# A nanobody against an MbtH-like protein

A tryptophan in a loop is the bulkiest residue of this site on the target, an MbtH-like domain-containing protein from Streptomyces. The binder is a nanobody with three variable loops, CDR1 to CDR3, numbered sequentially and not by an antibody scheme. Computation, not measurement, supplies every structure here and every verdict on whether binding rises, falls or holds.

Target: MKCSARLTNSFAGEWELYVVTDGTSLDWPEHSFERTAPVPTLQERADALALLGYSVADEVAWEWQEIPSGVMDRVELLASVNVQPMGGAA

Starting binder: QVQLVESGGGLVQPGGSLRLSCAASGSDLDFVRMGWYRQAPGEQRESVASMFPARATAYADSVKGRFTISRDNAKNTVALQMNSLKPEDTAVYYCHALFEEDNMYYRYWGQGTQVTVSS

Structure prediction before any mutation:
């Protein structure tokens, strides 16, 4: 089972991370960093993913992109990376 | 074509309440975000409230504790309960939704509904 994590500053510039899974978006695990700056560090992202039950493969970089913004005074960003469930289940 | 349709706007006295509703029609798309923005005359559009994956919610500081967003599982519908309304809440309120497919993101907007708070 392939899962993907998303890190985004989607609402009011605050950072959140979620994991795309089989279900609808209402079922996807989510963690809010409750801040607009600084961008969550690699360690903070890994810690949040672990709380959600996931890990990133070693030495894989997050891919960044701009996404359509709802407001004109900031850029909305999104990063993604493949993740896997912790504990070896597929 | 996806259409977002807002309802529930109107004129209300300070301290009053309104409930806005928005429904997405013409699709069974799984929106990764639905919510509300607003724009007062002469101002830039600003975020009001949004619902994210896992039903996580976020609110602009100016509305926290007064506004509540909710989302219906069975339909692409989002509602905004607005309590303790103030004159500065006067604006056109827009429903929005964000859709993702193949790491491409699309934002949809309603036509807006007027909320006026005046004594």

Each round makes substitutions in the parent, the best binder so far, and is judged against it.

## CDR3 and the surface it faces

Round 1. The binder's Asn103, in CDR3, hydrogen-bonds to target Gln65. With aspartate in place of Asn103, would you predict a stronger or weaker binder?

Result: Neither; predicted binding is comparable, and the parent stays. Aspartate only grazes target Arg6 and Gln65. The lost hydrogen bond may be worth little, or attraction to the arginine may offset it.

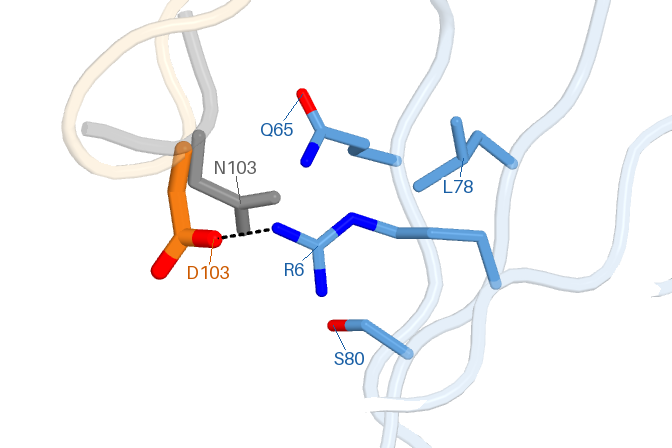
Aspartate in place of Asn103 near target Arg6 and Gln65, with the old side chain gray, the new one orange and target residues blue. Each close-up shows one of several predicted models, with close polar atoms joined by dashes; only those that persist from model to model count as bonds in the text.

Round 2. In CDR3, Leu98 brushes target Ile67. The binder's Arg107 lies along the target loop from Pro68 to Gly70, hydrogen-bonding to the Pro68 backbone and forming a salt bridge with Glu76. Could isoleucine in place of Leu98 and tyrosine in place of Arg107 cost the binder some grip?

Result: Yes, the predicted grip loosens. The model cannot place this variant reliably, and neither substitution can be singled out.

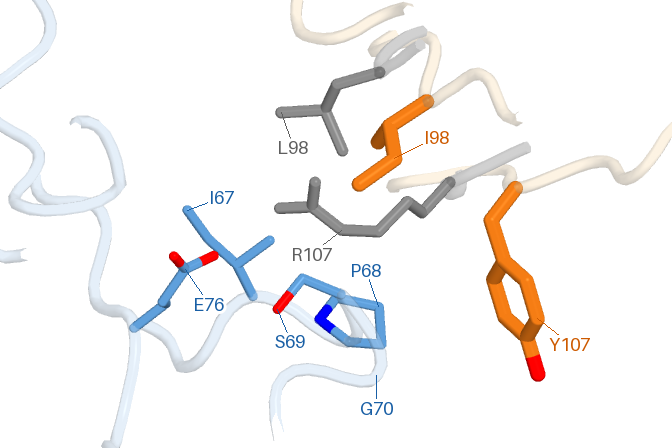
Isoleucine in place of Leu98 and tyrosine in place of Arg107, with target Ile67 to Gly70 and Glu76.

Round 3. With asparagine alone in place of Arg107, the binder's link to that loop and to Glu76, does the binder attach better?

Result: No, it is predicted to attach about as before, and the parent stays. Asparagine touches only target Pro68. Elsewhere, the backbone at binder Ala54 and Ala56 gains hydrogen bonds to target Glu30, while binder Asn73 leaves target Leu26. The salt bridge appears dispensable, perhaps because other contacts compensate.

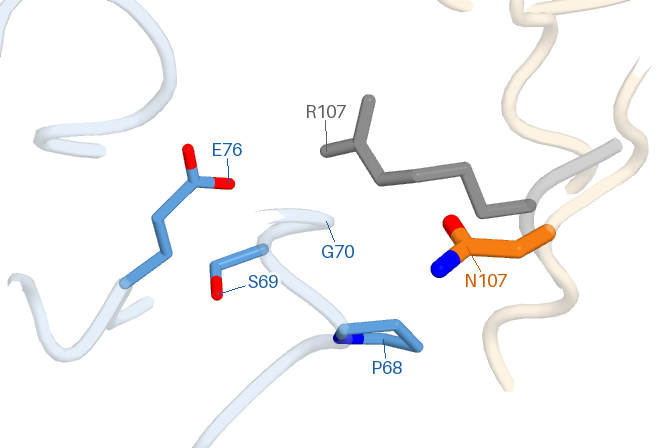
Asparagine in place of Arg107, with target Pro68 to Gly70 and Glu76.

## Across the three binder loops

Round 4. Val32, in CDR1, rests against the target's tryptophan, Trp28. Would tyrosine in place of Val32 make a stronger or weaker binder?

Result: Weaker, by prediction. No dependable binding arrangement emerges, so the reason is tentative: a space that suits compact valine may not hold an aromatic ring.

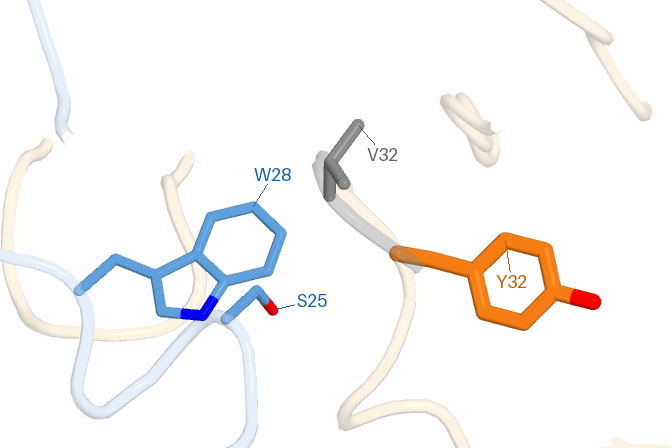
Tyrosine in place of Val32, laid onto the parent's pose, with target Ser25 and Trp28.

Round 5. The binder's Leu98 has only its glancing contact with target Ile67. Could valine in place of Leu98 loosen the binder's grip?

Result: Yes, the computed grip loosens, and the binder's placement becomes uncertain. So light a contact hardly explains this. Valine, like the isoleucine of round 2, branches close to the backbone, which may disturb the shape of CDR3.

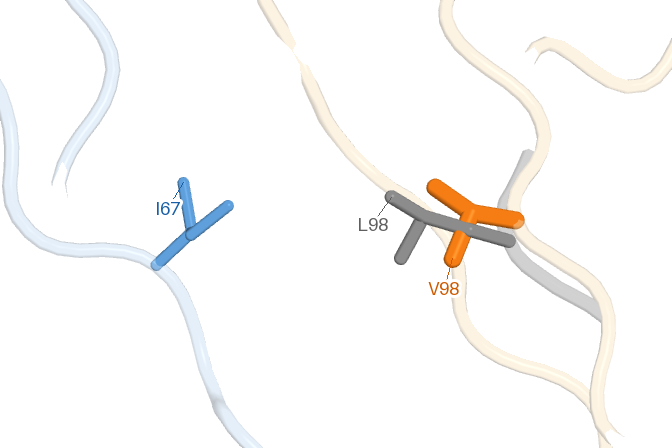
Valine in place of Leu98, with target Ile67.

Round 6. Binder Asn103 bonds to target Gln65, while binder Tyr105 hydrogen-bonds to target Arg6 and lies against Gln65, Ile67, Pro68 and Leu78. Does attachment improve with proline in place of Asn103 and arginine in place of Tyr105?

Result: No, the binder is predicted to attach far less well, with no trustworthy pose. Proline restricts the backbone, and arginine would put positive charge near target Arg6 and a largely hydrophobic patch. Either could be responsible.

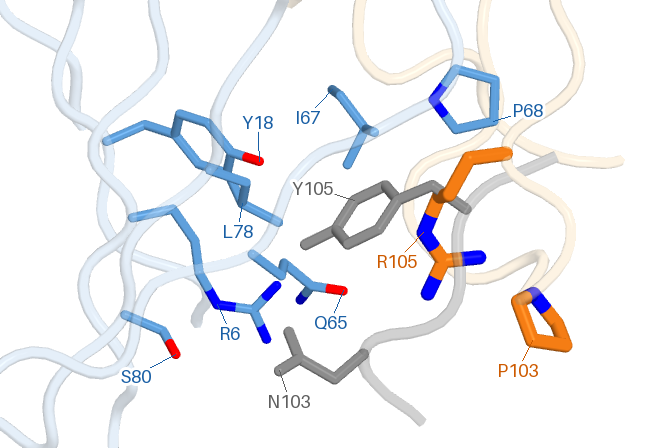
Proline in place of Asn103 and arginine in place of Tyr105, with target Arg6, Gln65, Ile67, Pro68 and Leu78.

Round 7. Ala54, in CDR2, shares a backbone-to-backbone hydrogen bond with target Ser25. Would you expect proline in place of Ala54 to strengthen or weaken binding?

Result: The prediction is weaker binding. Proline touches target Leu26 and Glu30, but the bond to Ser25 disappears. Proline has no backbone NH to donate and limits how the loop bends, which probably accounts for the loss.

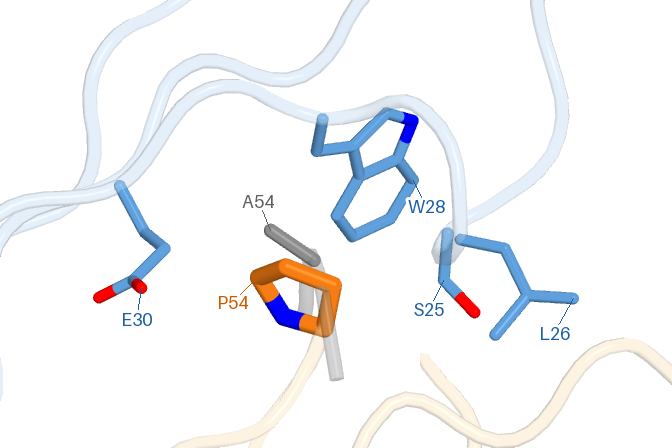
Proline in place of Ala54, with target Ser25, Leu26, Trp28 and Glu30.

Round 8. The binder's Arg107 still meets target Pro68 to Gly70 and Glu76. Could lysine in place of Arg107 cost some grip?

Result: Yes, the predicted grip loosens greatly, and the model finds no convincing placement. Lysine keeps the charge that asparagine gave up without penalty, so positive charge is apparently not what this position needs. Why lysine fares so poorly is unexplained.

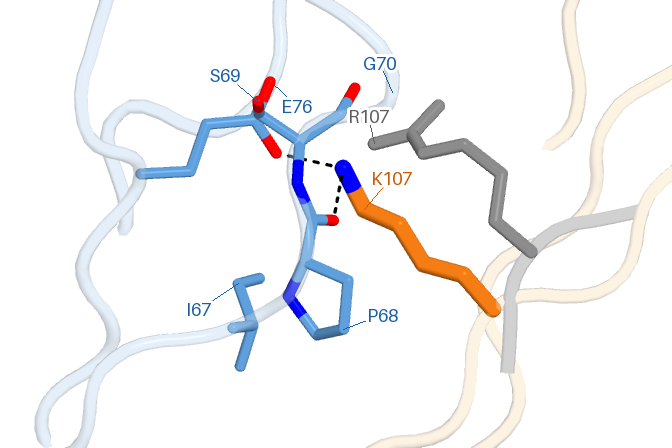
Lysine in place of Arg107, with target Ile67 to Gly70 and Glu76.

Round 9. Arg55, in CDR2, leans on target Leu26, and Glu100, in CDR3, forms a salt bridge with target Arg6. Does the binder attach better with lysine in place of Arg55 and tyrosine in place of Glu100?

Result: No, modelled attachment is poorer and the pose is in doubt. Tyrosine cannot form the salt bridge, a plausible cause, though the lysine may also contribute.

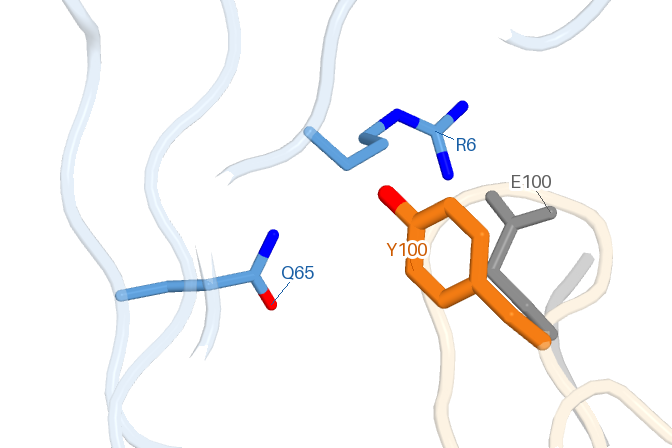
Tyrosine in place of Glu100, with target Arg6 and Gln65.

Round 10. Binder Asn103 bonds to target Gln65, and binder Arg107 spans the Pro68 loop and Glu76. With leucine in place of Asn103 and glutamate in place of Arg107, is binding stronger or weaker?

Result: Much stronger, as computed, and this variant becomes the parent. Leucine settles against target Arg6 and Ser80, while glutamate touches Pro68. Binder Arg33 trades its hydrogen bond with target Ser10 for one to the Pro68 backbone, and binder Tyr37 gains one to the Ser69 backbone. Leucine may suit the hydrocarbon stem of Arg6, and removing Arg107 may let Arg33 approach the loop. Neither substitution is tested alone, so the credit belongs to the pair.

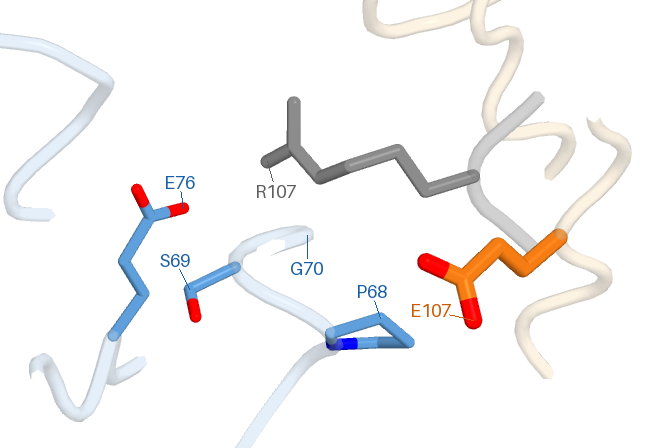
Glutamate in place of Arg107, with target Pro68 to Gly70 and Glu76.

Round 11. Binder Ala54 retains its backbone bond to target Ser25, and binder Tyr105 now lies against target Gln65, Ile67 and Leu78. Could proline in place of Ala54 and leucine in place of Tyr105 cost some grip?

Result: Yes, the predicted grip is far looser, and the binder shifts position. Leucine keeps Gln65 and Leu78, with a backbone hydrogen bond to the former, but loses Ile67. Target Ser25 loses its bonds to binder residues 31 and 54, and binder Val32 leaves target Trp28. Proline was already unfavorable alone, so leucine's share is unclear.

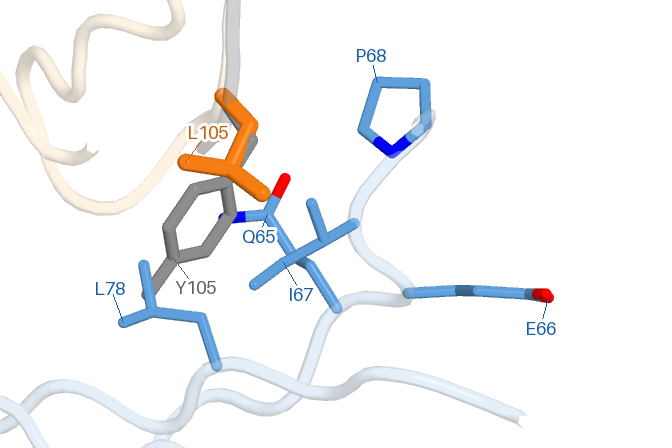
Leucine in place of Tyr105, with the old binder laid onto the new pose and target Gln65 to Pro68 and Leu78.

## CDR2 and its neighbors

Round 12. Ser50, in CDR2, touches target Phe11. Does glutamine in place of Ser50 help the binder attach?

Result: No, predicted attachment is about as before, and the parent stays. Glutamine makes no lasting contact with the target, suggesting that serine's contact contributes little.

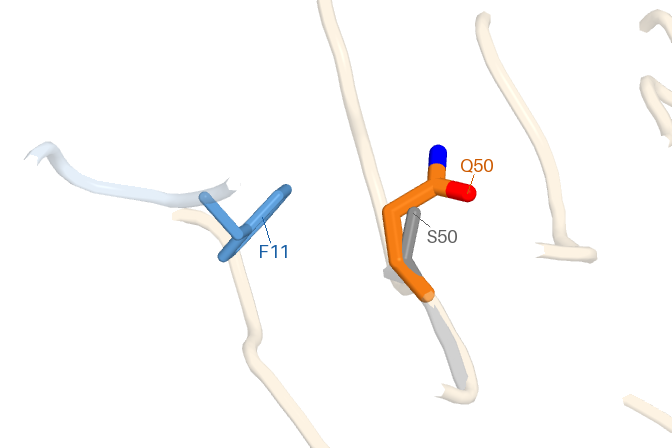
Glutamine in place of Ser50, with target Phe11.

Round 13. Pro53, in CDR2, nestles against target Tyr18, Ser25 and Trp28. Would threonine in place of Pro53 give a stronger or weaker binder?

Result: Weaker, the model predicts. Threonine keeps Tyr18 and hydrogen-bonds to target Glu30. Binder Arg55 also pairs with Glu30 but leaves target Leu26, and binder Ala54 loses its bond to Ser25. Proline's rigidity probably positions the loop for that bond, and the new polar contacts seem not to compensate.

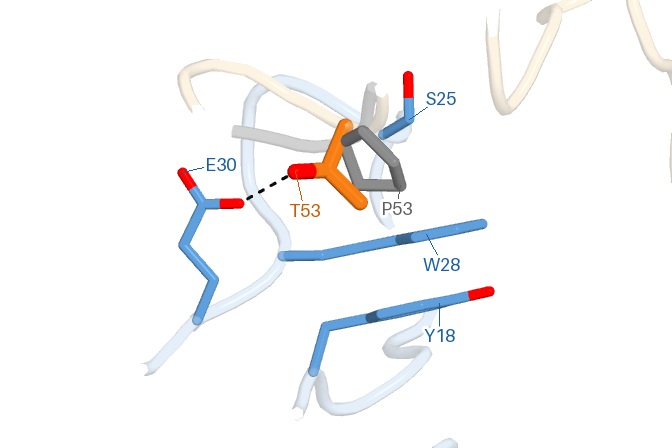
Threonine in place of Pro53, with target Tyr18, Ser25, Trp28 and Glu30.

Round 14. Binder Val32 touches target Trp28, and binder Arg55 touches target Leu26. Could leucine in place of Val32 and phenylalanine in place of Arg55 loosen the grip?

Result: Yes, the computed grip loosens markedly. Phenylalanine stays on Leu26, but leucine meets target Tyr18 instead of Trp28. As in round 4, a larger residue at position 32 may fit poorly, although the phenylalanine could share the blame.

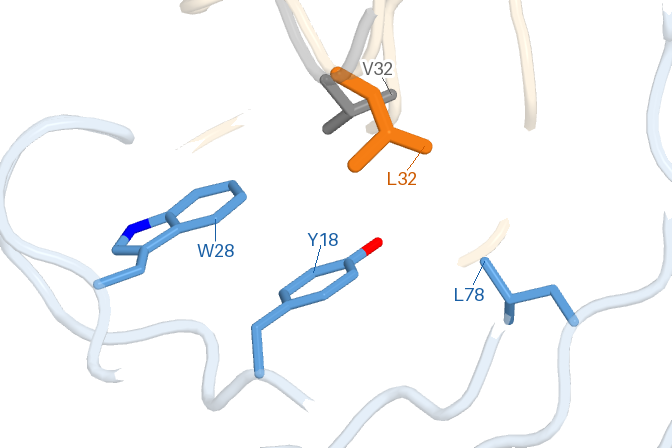
Leucine in place of Val32, with target Tyr18, Trp28 and Leu78.

Round 15. Phe52, in CDR2, lies against target Ser10 and Phe11. Does the binder attach better with leucine in place of Phe52?

Result: Yes, it is predicted to attach better, and this variant becomes the parent. Leucine merely skims target Ser10 and Glu16. Binder Tyr105 gains contact with target Pro68, while binder Pro53 loses target Ser25 and Trp28, and binder Arg71 loses a hydrogen bond to Ser25. These contacts do not explain the gain; perhaps a smaller side chain lets the binder seat more comfortably.

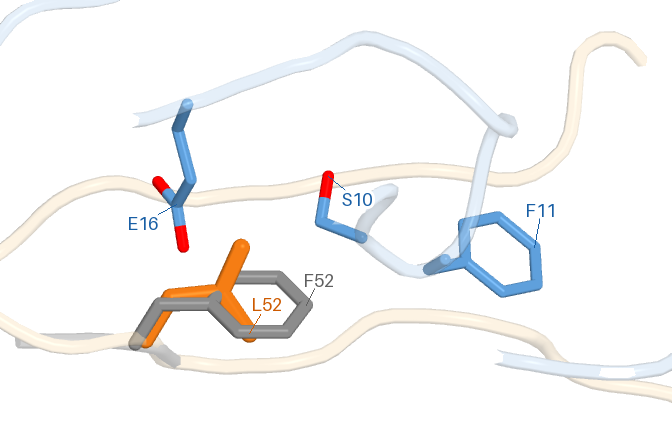
Leucine in place of Phe52, with target Ser10, Phe11 and Glu16.

## Around target Arg6 and Pro68

Round 16. Binder Leu98 now rests on target Pro68, and binder Glu100 pairs with target Arg6. Would glutamate in place of Leu98 and aspartate in place of Glu100 strengthen or weaken binding?

Result: Predicted binding is much weaker. Aspartate keeps the salt bridge and adds a hydrogen bond to target Tyr18, but the new glutamate sits near the like-charged target Glu76. Binder Arg33 abandons Glu76 and the Pro68 backbone for target Glu16. Repulsion at position 98 is a likely cause, though the pairing leaves this unproven.

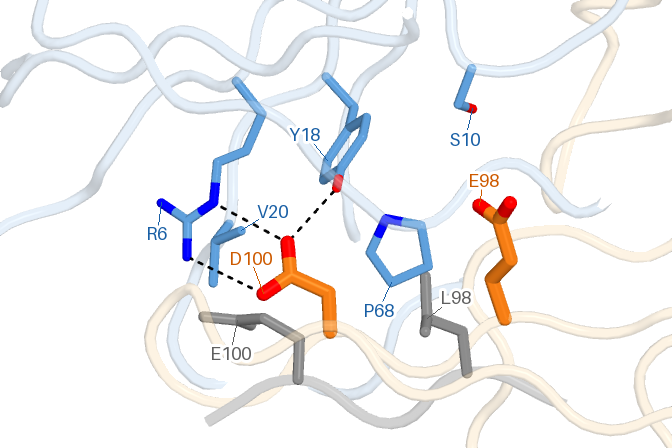
Glutamate in place of Leu98 and aspartate in place of Glu100, with target Arg6, Tyr18 and Pro68.

Round 17. Binder Val32 sits against target Trp28, while binder Tyr105 hydrogen-bonds to target Arg6 and covers Ile67 and Pro68. Could phenylalanine in place of Val32 and tryptophan in place of Tyr105 cost some grip?

Result: Yes, the predicted grip loosens greatly, leaving no reliable pose. Both substitutions add bulk, and tryptophan lacks tyrosine's hydroxyl, so either might spoil the fit.

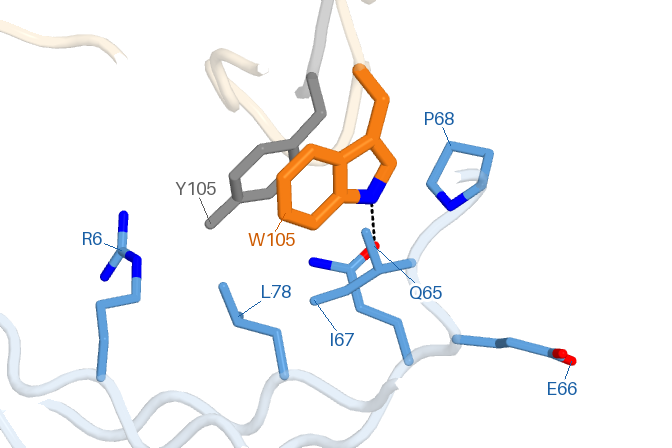
Tryptophan in place of Tyr105, with target Arg6, Gln65 to Pro68 and Leu78.

## What the target wants from a binder

The best design is the round 15 variant, carrying Leu52, Leu103 and Glu107. It is predicted to bind far better than the starting binder, with moderate confidence in the modelled interface.

Final binder: QVQLVESGGGLVQPGGSLRLSCAASGSDLDFVRMGWYRQAPGEQRESVASMLPARATAYADSVKGRFTISRDNAKNTVALQMNSLKPEDTAVYYCHALFEEDLMYYEYWGQGTQVTVSS

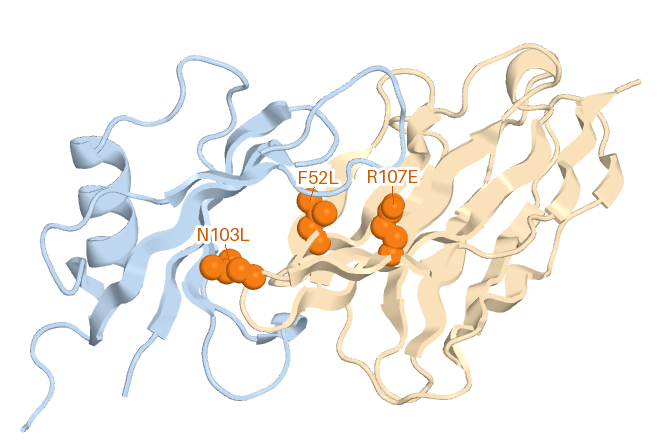
The final complex, with the target pale blue, the binder pale orange and side chains that differ from the start as orange spheres.

Around target Ser25 and Trp28, the predictions favor hydrogen bonds from binder Asp30 and the backbone at positions 31 and 54, a compact valine at 32 and a rigid proline at 53. At binder position 52 they prefer leucine to phenylalanine, while position 50 tolerates serine or glutamine.

Around target Arg6, they favor an acidic partner at binder position 100, tyrosine at 105 and leucine at 103, the last tested only alongside Glu107. The target loop from Pro68 to Val71 offers backbone hydrogen bonds to binder Arg33, Tyr37 and Arg45, and a resting surface for Leu98. Target Glu76 pairs with binder Arg33, so position 107 need not be positive.

The predictions argue against proline at binder position 54, threonine at 53, valine at 98, lysine at 107 and larger residues at 32. On the weaker evidence of paired substitutions, they also discourage placing an acid at 98, removing the acid at 100, or replacing Tyr105 or Arg55.